Minibinder variants against a Bacteroidota acyl carrier protein dehydratase

A glutamate stood out at this site, a charged side chain in a patch otherwise rich in aromatic and aliphatic residues. It belonged to the target, 3-hydroxymyristoyl/3-hydroxydecanoyl-(acyl carrier protein) dehydratase from Bacteroidota, which was paired with a helical minibinder of 78 residues. All structures were predicted, and every outcome was computed from their interfaces rather than measured.

Target sequence: MTLISSQEAIGKLIPQQPPFVLVDKLITYETDCIIAGFDIPEQHVLVEESGFLSEAGVIEHFAQTIALHQGYDYALRNMRPPVGYIGSVKNFEIYELPRTGDQIHTRISILQRLFGVTAVRGEVKLGEKIIAIGEMRTVIAKETE

Starting binder: MLSREEDLDLVVDEFKKKDDKEALKAFRRQVKRVNKYSKKHGGSEEIAASQIFRLFQLAFIVEGDLKKYIKIGEEILS

Predicted starting complex, target first:
Amino acid sequence: MTLISSQEAIGKLIPQQPPFVLVDKLITYETDCIIAGFDIPEQHVLVEESGFLSEAGVIEHFAQTIALHQGYDYALRNMRPPVGYIGSVKNFEIYELPRTGDQIHTRISILQRLFGVTAVRGEVKLGEKIIAIGEMRTVIAKETE
Amino acid sequence: MLSREEDLDLVVDEFKKKDDKEALKAFRRQVKRVNKYSKKHGGSEEIAASQIFRLFQLAFIVEGDLKKYIKIGEEILS
């Protein structure tokens, strides 16, 4: 049961724009949890000639799932999604790369949110198979006065 | 974000660690192109710059070939 599956609606919830978008569904949103999805298209800047979503693509999808959680939270308060960057990646293991045509889903648990830093743990699934796990911290970009 | 001196220094330091002068030269060219693109199209310099910066964060994280990510960045901006 997907909450949001419109490309336009998803695009309003993250700062990234085509062709650098790697989430296309919001499935579950809770204060400390999100499940998002991505149907891997035939062509994408992070899909390699072999047809596999690259390691960088898996990590970026994971990061954009975090961004989607933040953007949804900001939207509830009538604010635009913030721009952020990856602060750290910890114990991130990719067991298998998905390919074009695959539908992946990522569950993210928010462990801590403080001072513009969001610390998470999560897993990426292809069907019922966990294909990646890891921890990440993202940082909201500071404005210059 | 690439306009922020702090973020650019982090990326330049990673290029220097790899001792890849051609990649660093290509990266600086791409930063210049991103700034022109944002100016020409009236798009948010923040959005365009943040996507290029993210590509280089990803390249660093996966220990990837910087030339590959520079080409992806050019594709994003084209």

In the starting model, binder helix 4 lay across the site, with its R54 forming a salt bridge to that glutamate, target E60. Binder helix 5 reached the neighbouring target loops. Each step was compared with the reference, the best design up to that point.

1. M1V changed the binder's first residue, which grazed target A141 from a loop. The variant ranked level with the reference and was not kept. Valine brushed target T144 instead, apparently trading one marginal contact for another.

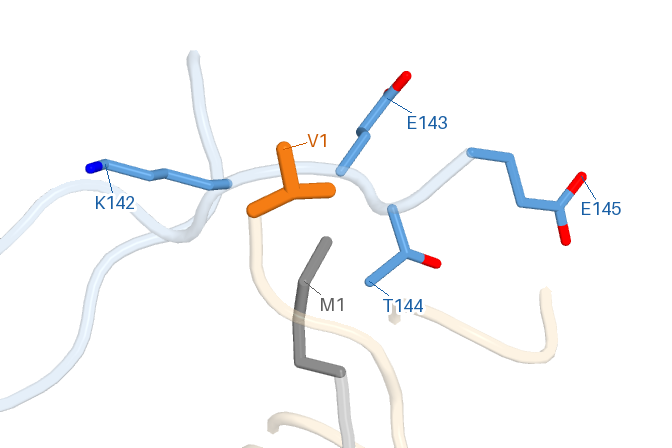
M1V near target K142, E143, T144 and E145, with the old binder laid onto the new pose (old side chain gray, new one orange, target residues blue). Each close-up shows one of several predicted models, with close polar atoms joined by dashes; the discussion ignores those that don't recur across predictions.

2. E46R reversed a charge on binder helix 4, where the glutamate had no consistent target partner. It scored about the same, so E46 stayed. Arginine made a hydrogen bond to the backbone of target K142, perhaps too exposed to water to add much.

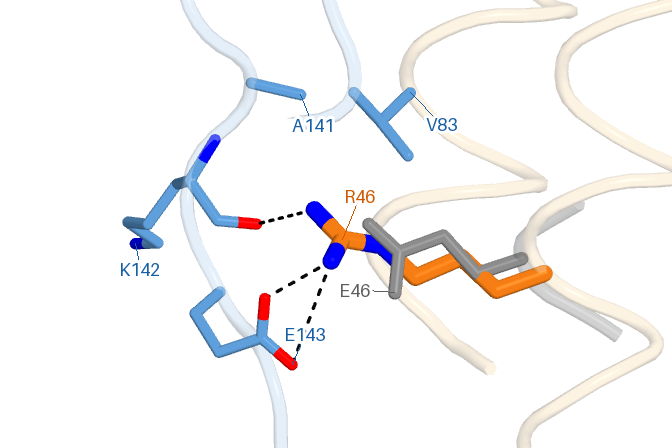
E46R beside target V83, A141, K142 and E143.

3. G43V replaced a binder loop glycine that made no lasting contact with the target. This design outperformed the reference in silico and took its place. Valine only skimmed target Q17, while binder L2 came to rest against target Y85. With so little direct contact, the benefit may have come from restricting a flexible loop.

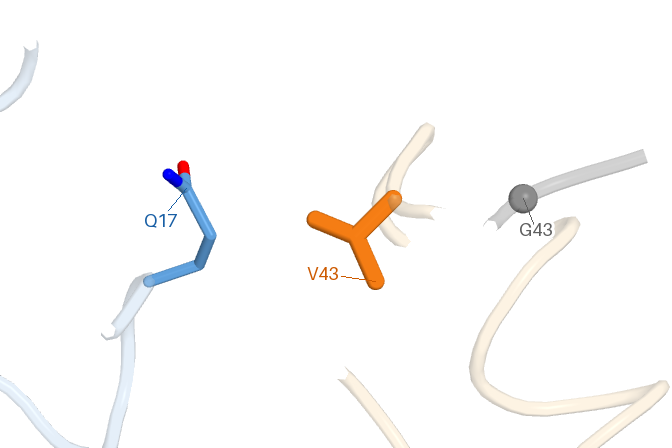
G43V next to target Q17.

4. H41N altered binder helix 3 at a histidine with no steady hold on the target. The ranking hardly moved, and H41 was retained. Asparagine found no partner either. Binder I72 gained contact with target L46 and binder L2 lost target Y85, changes that may have offset each other.

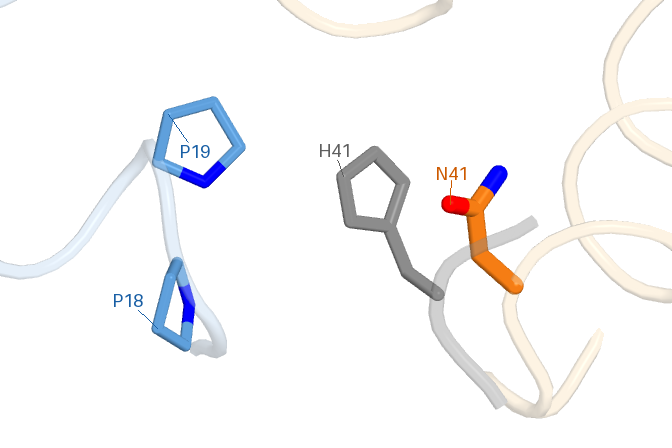
H41N with target P18 and P19.

5. I47R put a long, charged side chain on binder helix 4, where isoleucine lightly touched target P15, Q17 and V83. It tied with the reference and was set aside. Arginine grazed target I14, P15, P81 and V83. Binder Q51 added packing against target Q16 and Q17, as did binder L58 against target F20, but binder F53 lost target Y85. Position 47 seemed peripheral enough to accept a charge.

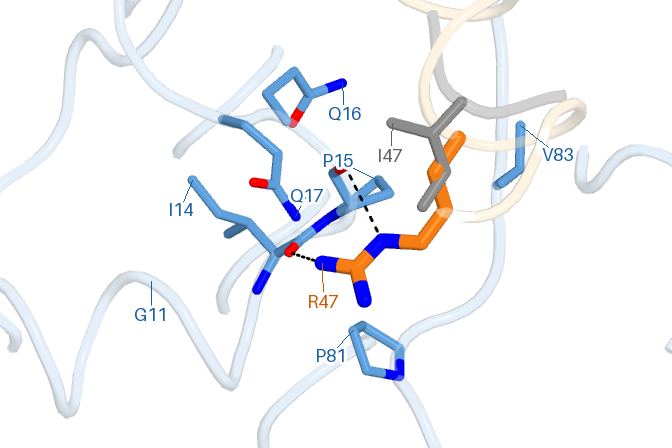
I47R among target residues including I14, P15, P81 and V83.

6. I47V+Q51E changed two residues on binder helix 4. I47 lay loosely against target P15, Q17 and V83, while Q51 hydrogen-bonded to the backbone of target Q17 and leaned on target F20. The pair scored below the reference and was dropped. Valine pressed against target P15 and glutamate kept both of glutamine's interactions, so the contacts did not explain the decline. This step alone could not assign it to either substitution.

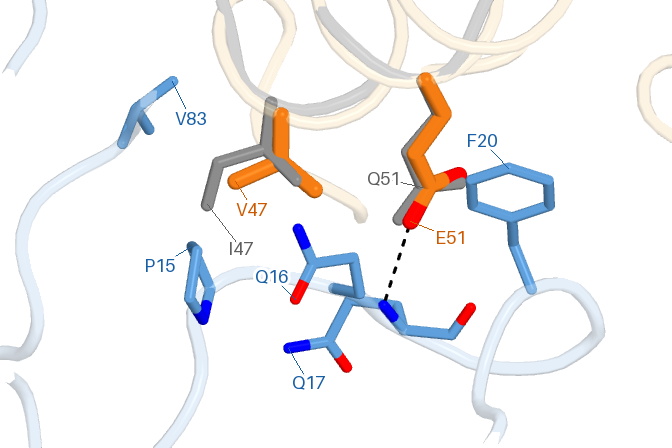
I47V+Q51E with target P15, Q16, Q17, F20 and V83.

7. I76R introduced a charge on binder helix 5, where isoleucine nestled against target P19 and F20. The design ranked far worse, and I76 remained. Arginine held no steady contact and the pose shifted, with binder E75 leaving target V45 and binder L55 meeting target F20. The proline and phenylalanine rings probably needed a nonpolar partner to hold this end of the binder in place.

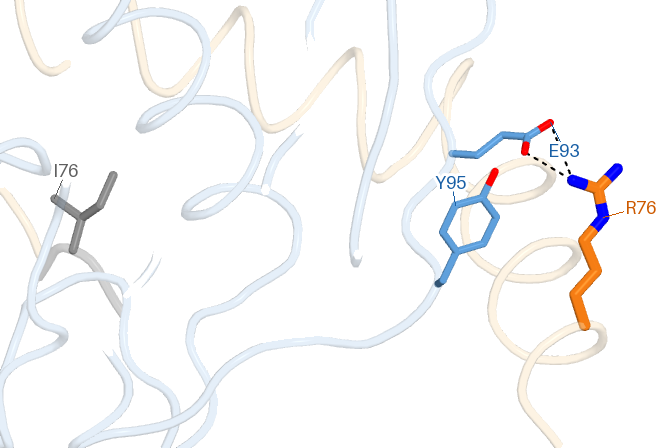
I76R with target E93 and Y95, the old binder laid onto the new pose.

8. L2D placed an acid in the binder's opening loop, where leucine rested on target Y85. It scored on a par with the reference and was not adopted. Aspartate merely brushed target T144, suggesting that the leucine's contact had been dispensable.

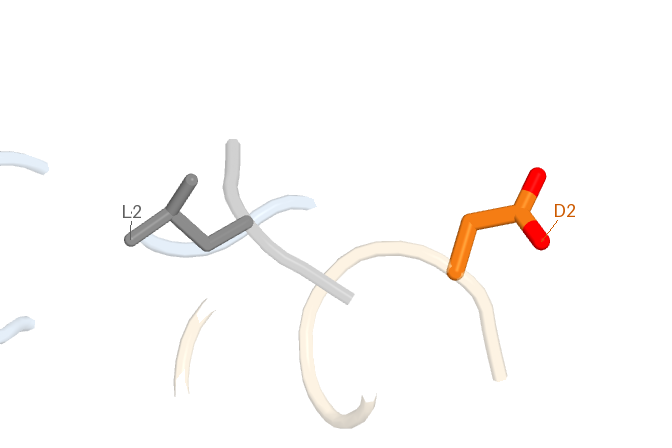
L2D with the old binder laid onto the new pose and no target residue near enough to draw.

9. I47M offered a flexible nonpolar side chain where binder I47 skimmed target P15, Q17 and V83. The ranking was essentially unchanged, and the reference stood. Methionine fitted more closely against those same residues, and binder L58 reached target F20. Tighter packing at this edge appeared to count for little.

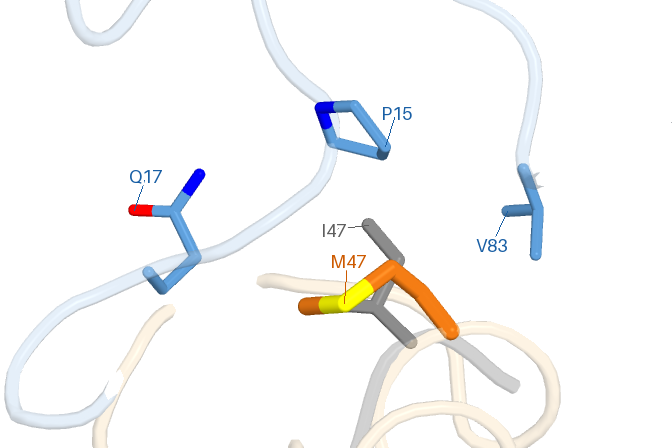
I47M beside target P15, Q17 and V83.

10. K68R exchanged basic residues on binder helix 5, where lysine formed a salt bridge with target E48. Neither design clearly outperformed the other in silico, so K68 stayed. Arginine made only glancing contact with target E48 and S54. Binder S3 met target K142, while binder L2 left target Y85. The salt bridge was probably a minor contributor.

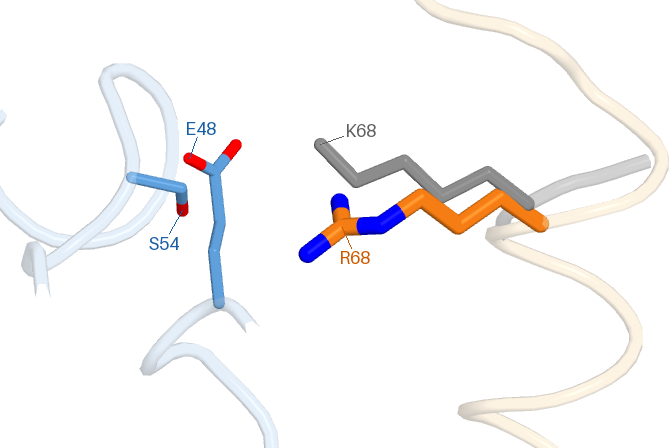
K68R near target E48 and S54.

11. I47V, this time alone, shortened the binder side chain that brushed target P15, Q17 and V83. It ranked alongside the reference and was not carried forward. Valine kept those light contacts, binder M1 gained target V139, and binder L2 lost target Y85. This result pointed to Q51E as the likely liability in step 6, perhaps because a charge was costly to bury beside target F20.

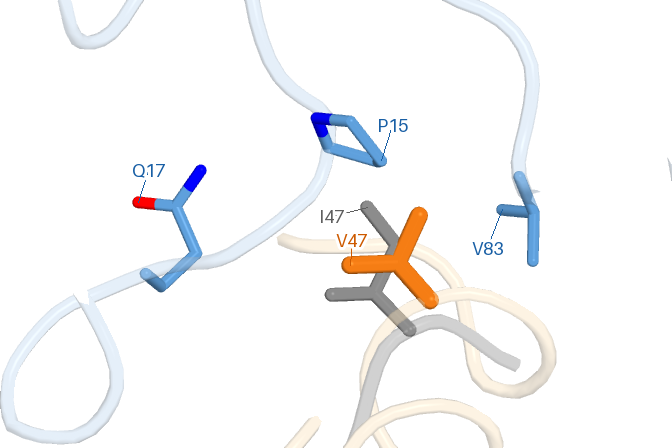
I47V with target P15, Q17 and V83.

12. Q51Y put an aromatic ring on binder helix 4, where glutamine bonded to the backbone of target Q17 and lay against target F20. The variant underperformed in silico and was discarded. Tyrosine preserved both interactions and added target Q16, and binder L55 also touched target F20. The contacts gave no clear cause, though together with step 6 the result suggested a position suited to a neutral polar group of moderate size.

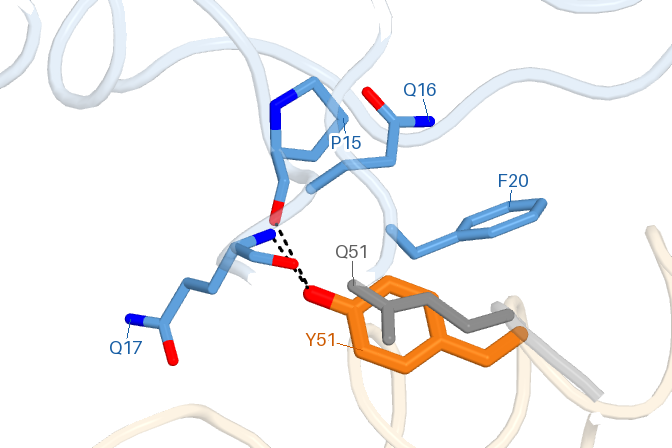
Q51Y beside target P15, Q16, Q17 and F20.

13. I61Y enlarged a residue on binder helix 4 that sat against the target strand residues I86 and V89. It scored far below the reference, which kept I61. Tyrosine still met target V89 but lost I86. Its long, flat ring and polar hydroxyl probably fitted this aliphatic surface less well than a compact, branched side chain.

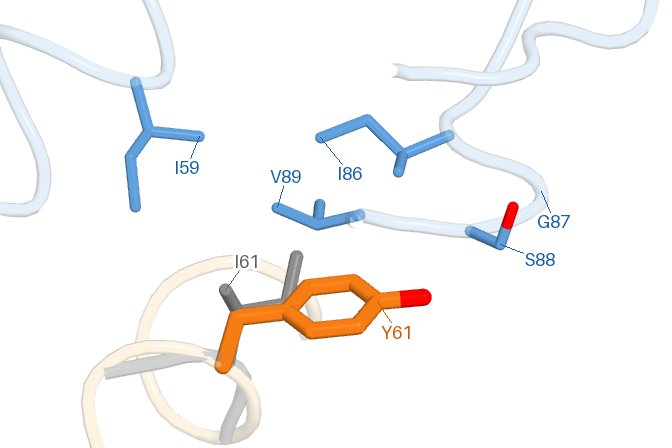
I61Y with target I59, I86, G87, S88 and V89.

14. R4P+D7Y altered binder helix 1, where R4 had no regular target partner and D7 both touched and hydrogen-bonded to target Y85. The combination ranked better and became the reference, with G43V retained. Proline grazed target Y85, and the new tyrosine lay against it without the hydrogen bond. Proline may have steadied the start of the helix, or aromatic packing may have suited the target ring, but neither substitution was tested alone.

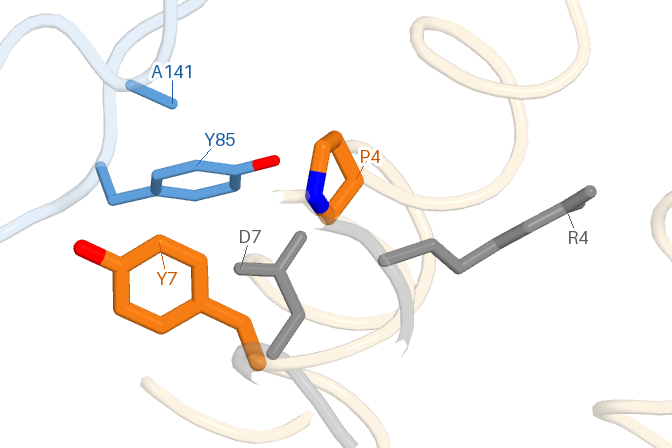
R4P+D7Y near target Y85 and A141.

15. S50A removed a hydroxyl from binder helix 4, where serine made light contact with target V83 and Y85. The design ranked worse, so S50 was kept. Alanine brushed only target V83, and binder Y7 lost its packing against target Y85, although binder I76 picked up target P19. The serine may have helped to arrange the two tyrosines against each other.

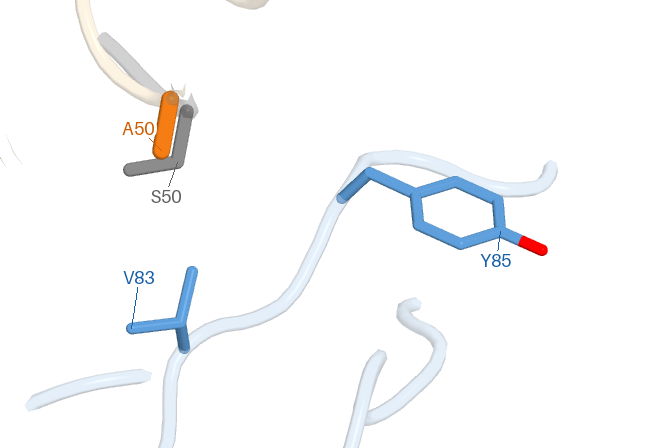
S50A beside target V83 and Y85.

16. F53I replaced a ring on binder helix 4 that leaned on target Y85. The variant scored above the reference and replaced it. Isoleucine kept that contact, while binder P4 settled against target A141, binder Y7 reached target V139, and binder Y37 hydrogen-bonded to the backbone of target Q17. A smaller side chain plausibly eased crowding around target Y85 and let the neighbouring helices approach.

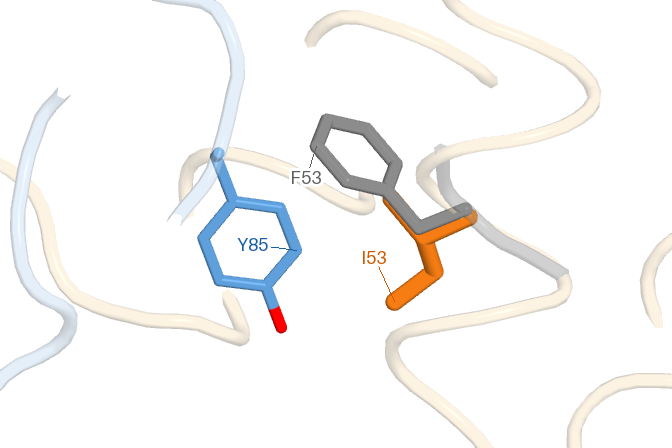
F53I next to target Y85.

The best design overall was the one from step 16, carrying R4P+D7Y+G43V+F53I. It ranked far better than the start, and its interface was predicted with confidence.

Final binder: MLSPEEYLDLVVDEFKKKDDKEALKAFRRQVKRVNKYSKKHGVSEEIAASQIIRLFQLAFIVEGDLKKYIKIGEEILS

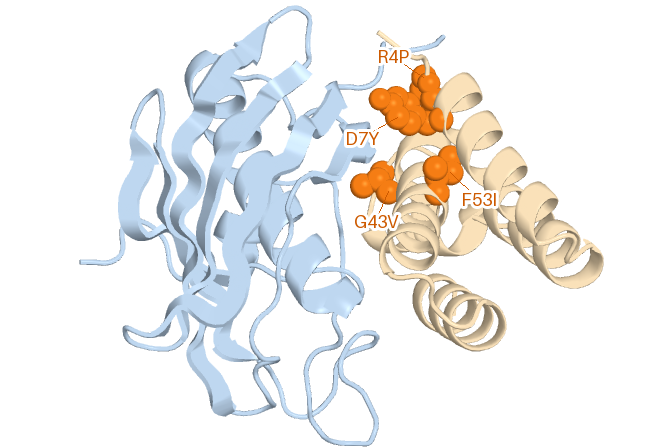
The whole final complex, with the target pale blue, the binder pale orange and the side chains that differ from the start as orange spheres.

The predictions favored an interface built on binder helix 4. There R54 paired with target E60, Q51, R54 and Q57 bonded to the target backbone, and L58 and V62 covered the target helix. Of these, only Q51 was varied, so the roles of the others rested on modelled contacts alone. The clearest preferences were for branched nonpolar side chains at binder 61, against target I86, and at binder 76, against target P19 and F20.

Around target Y85, the models favored a small polar serine at binder 50, isoleucine over phenylalanine at 53, and proline at 4 together with tyrosine at 7. Near target Q17, they preferred a neutral amide at binder 51 and valine over glycine at 43. Substitutions at binder 1, 2, 41, 46, 47 and 68 made little difference, even when they added contacts. For predicted binding, the choices to avoid were above all arginine at binder 76 and tyrosine at 61, followed by alanine at 50 and tyrosine, or probably glutamate, at 51.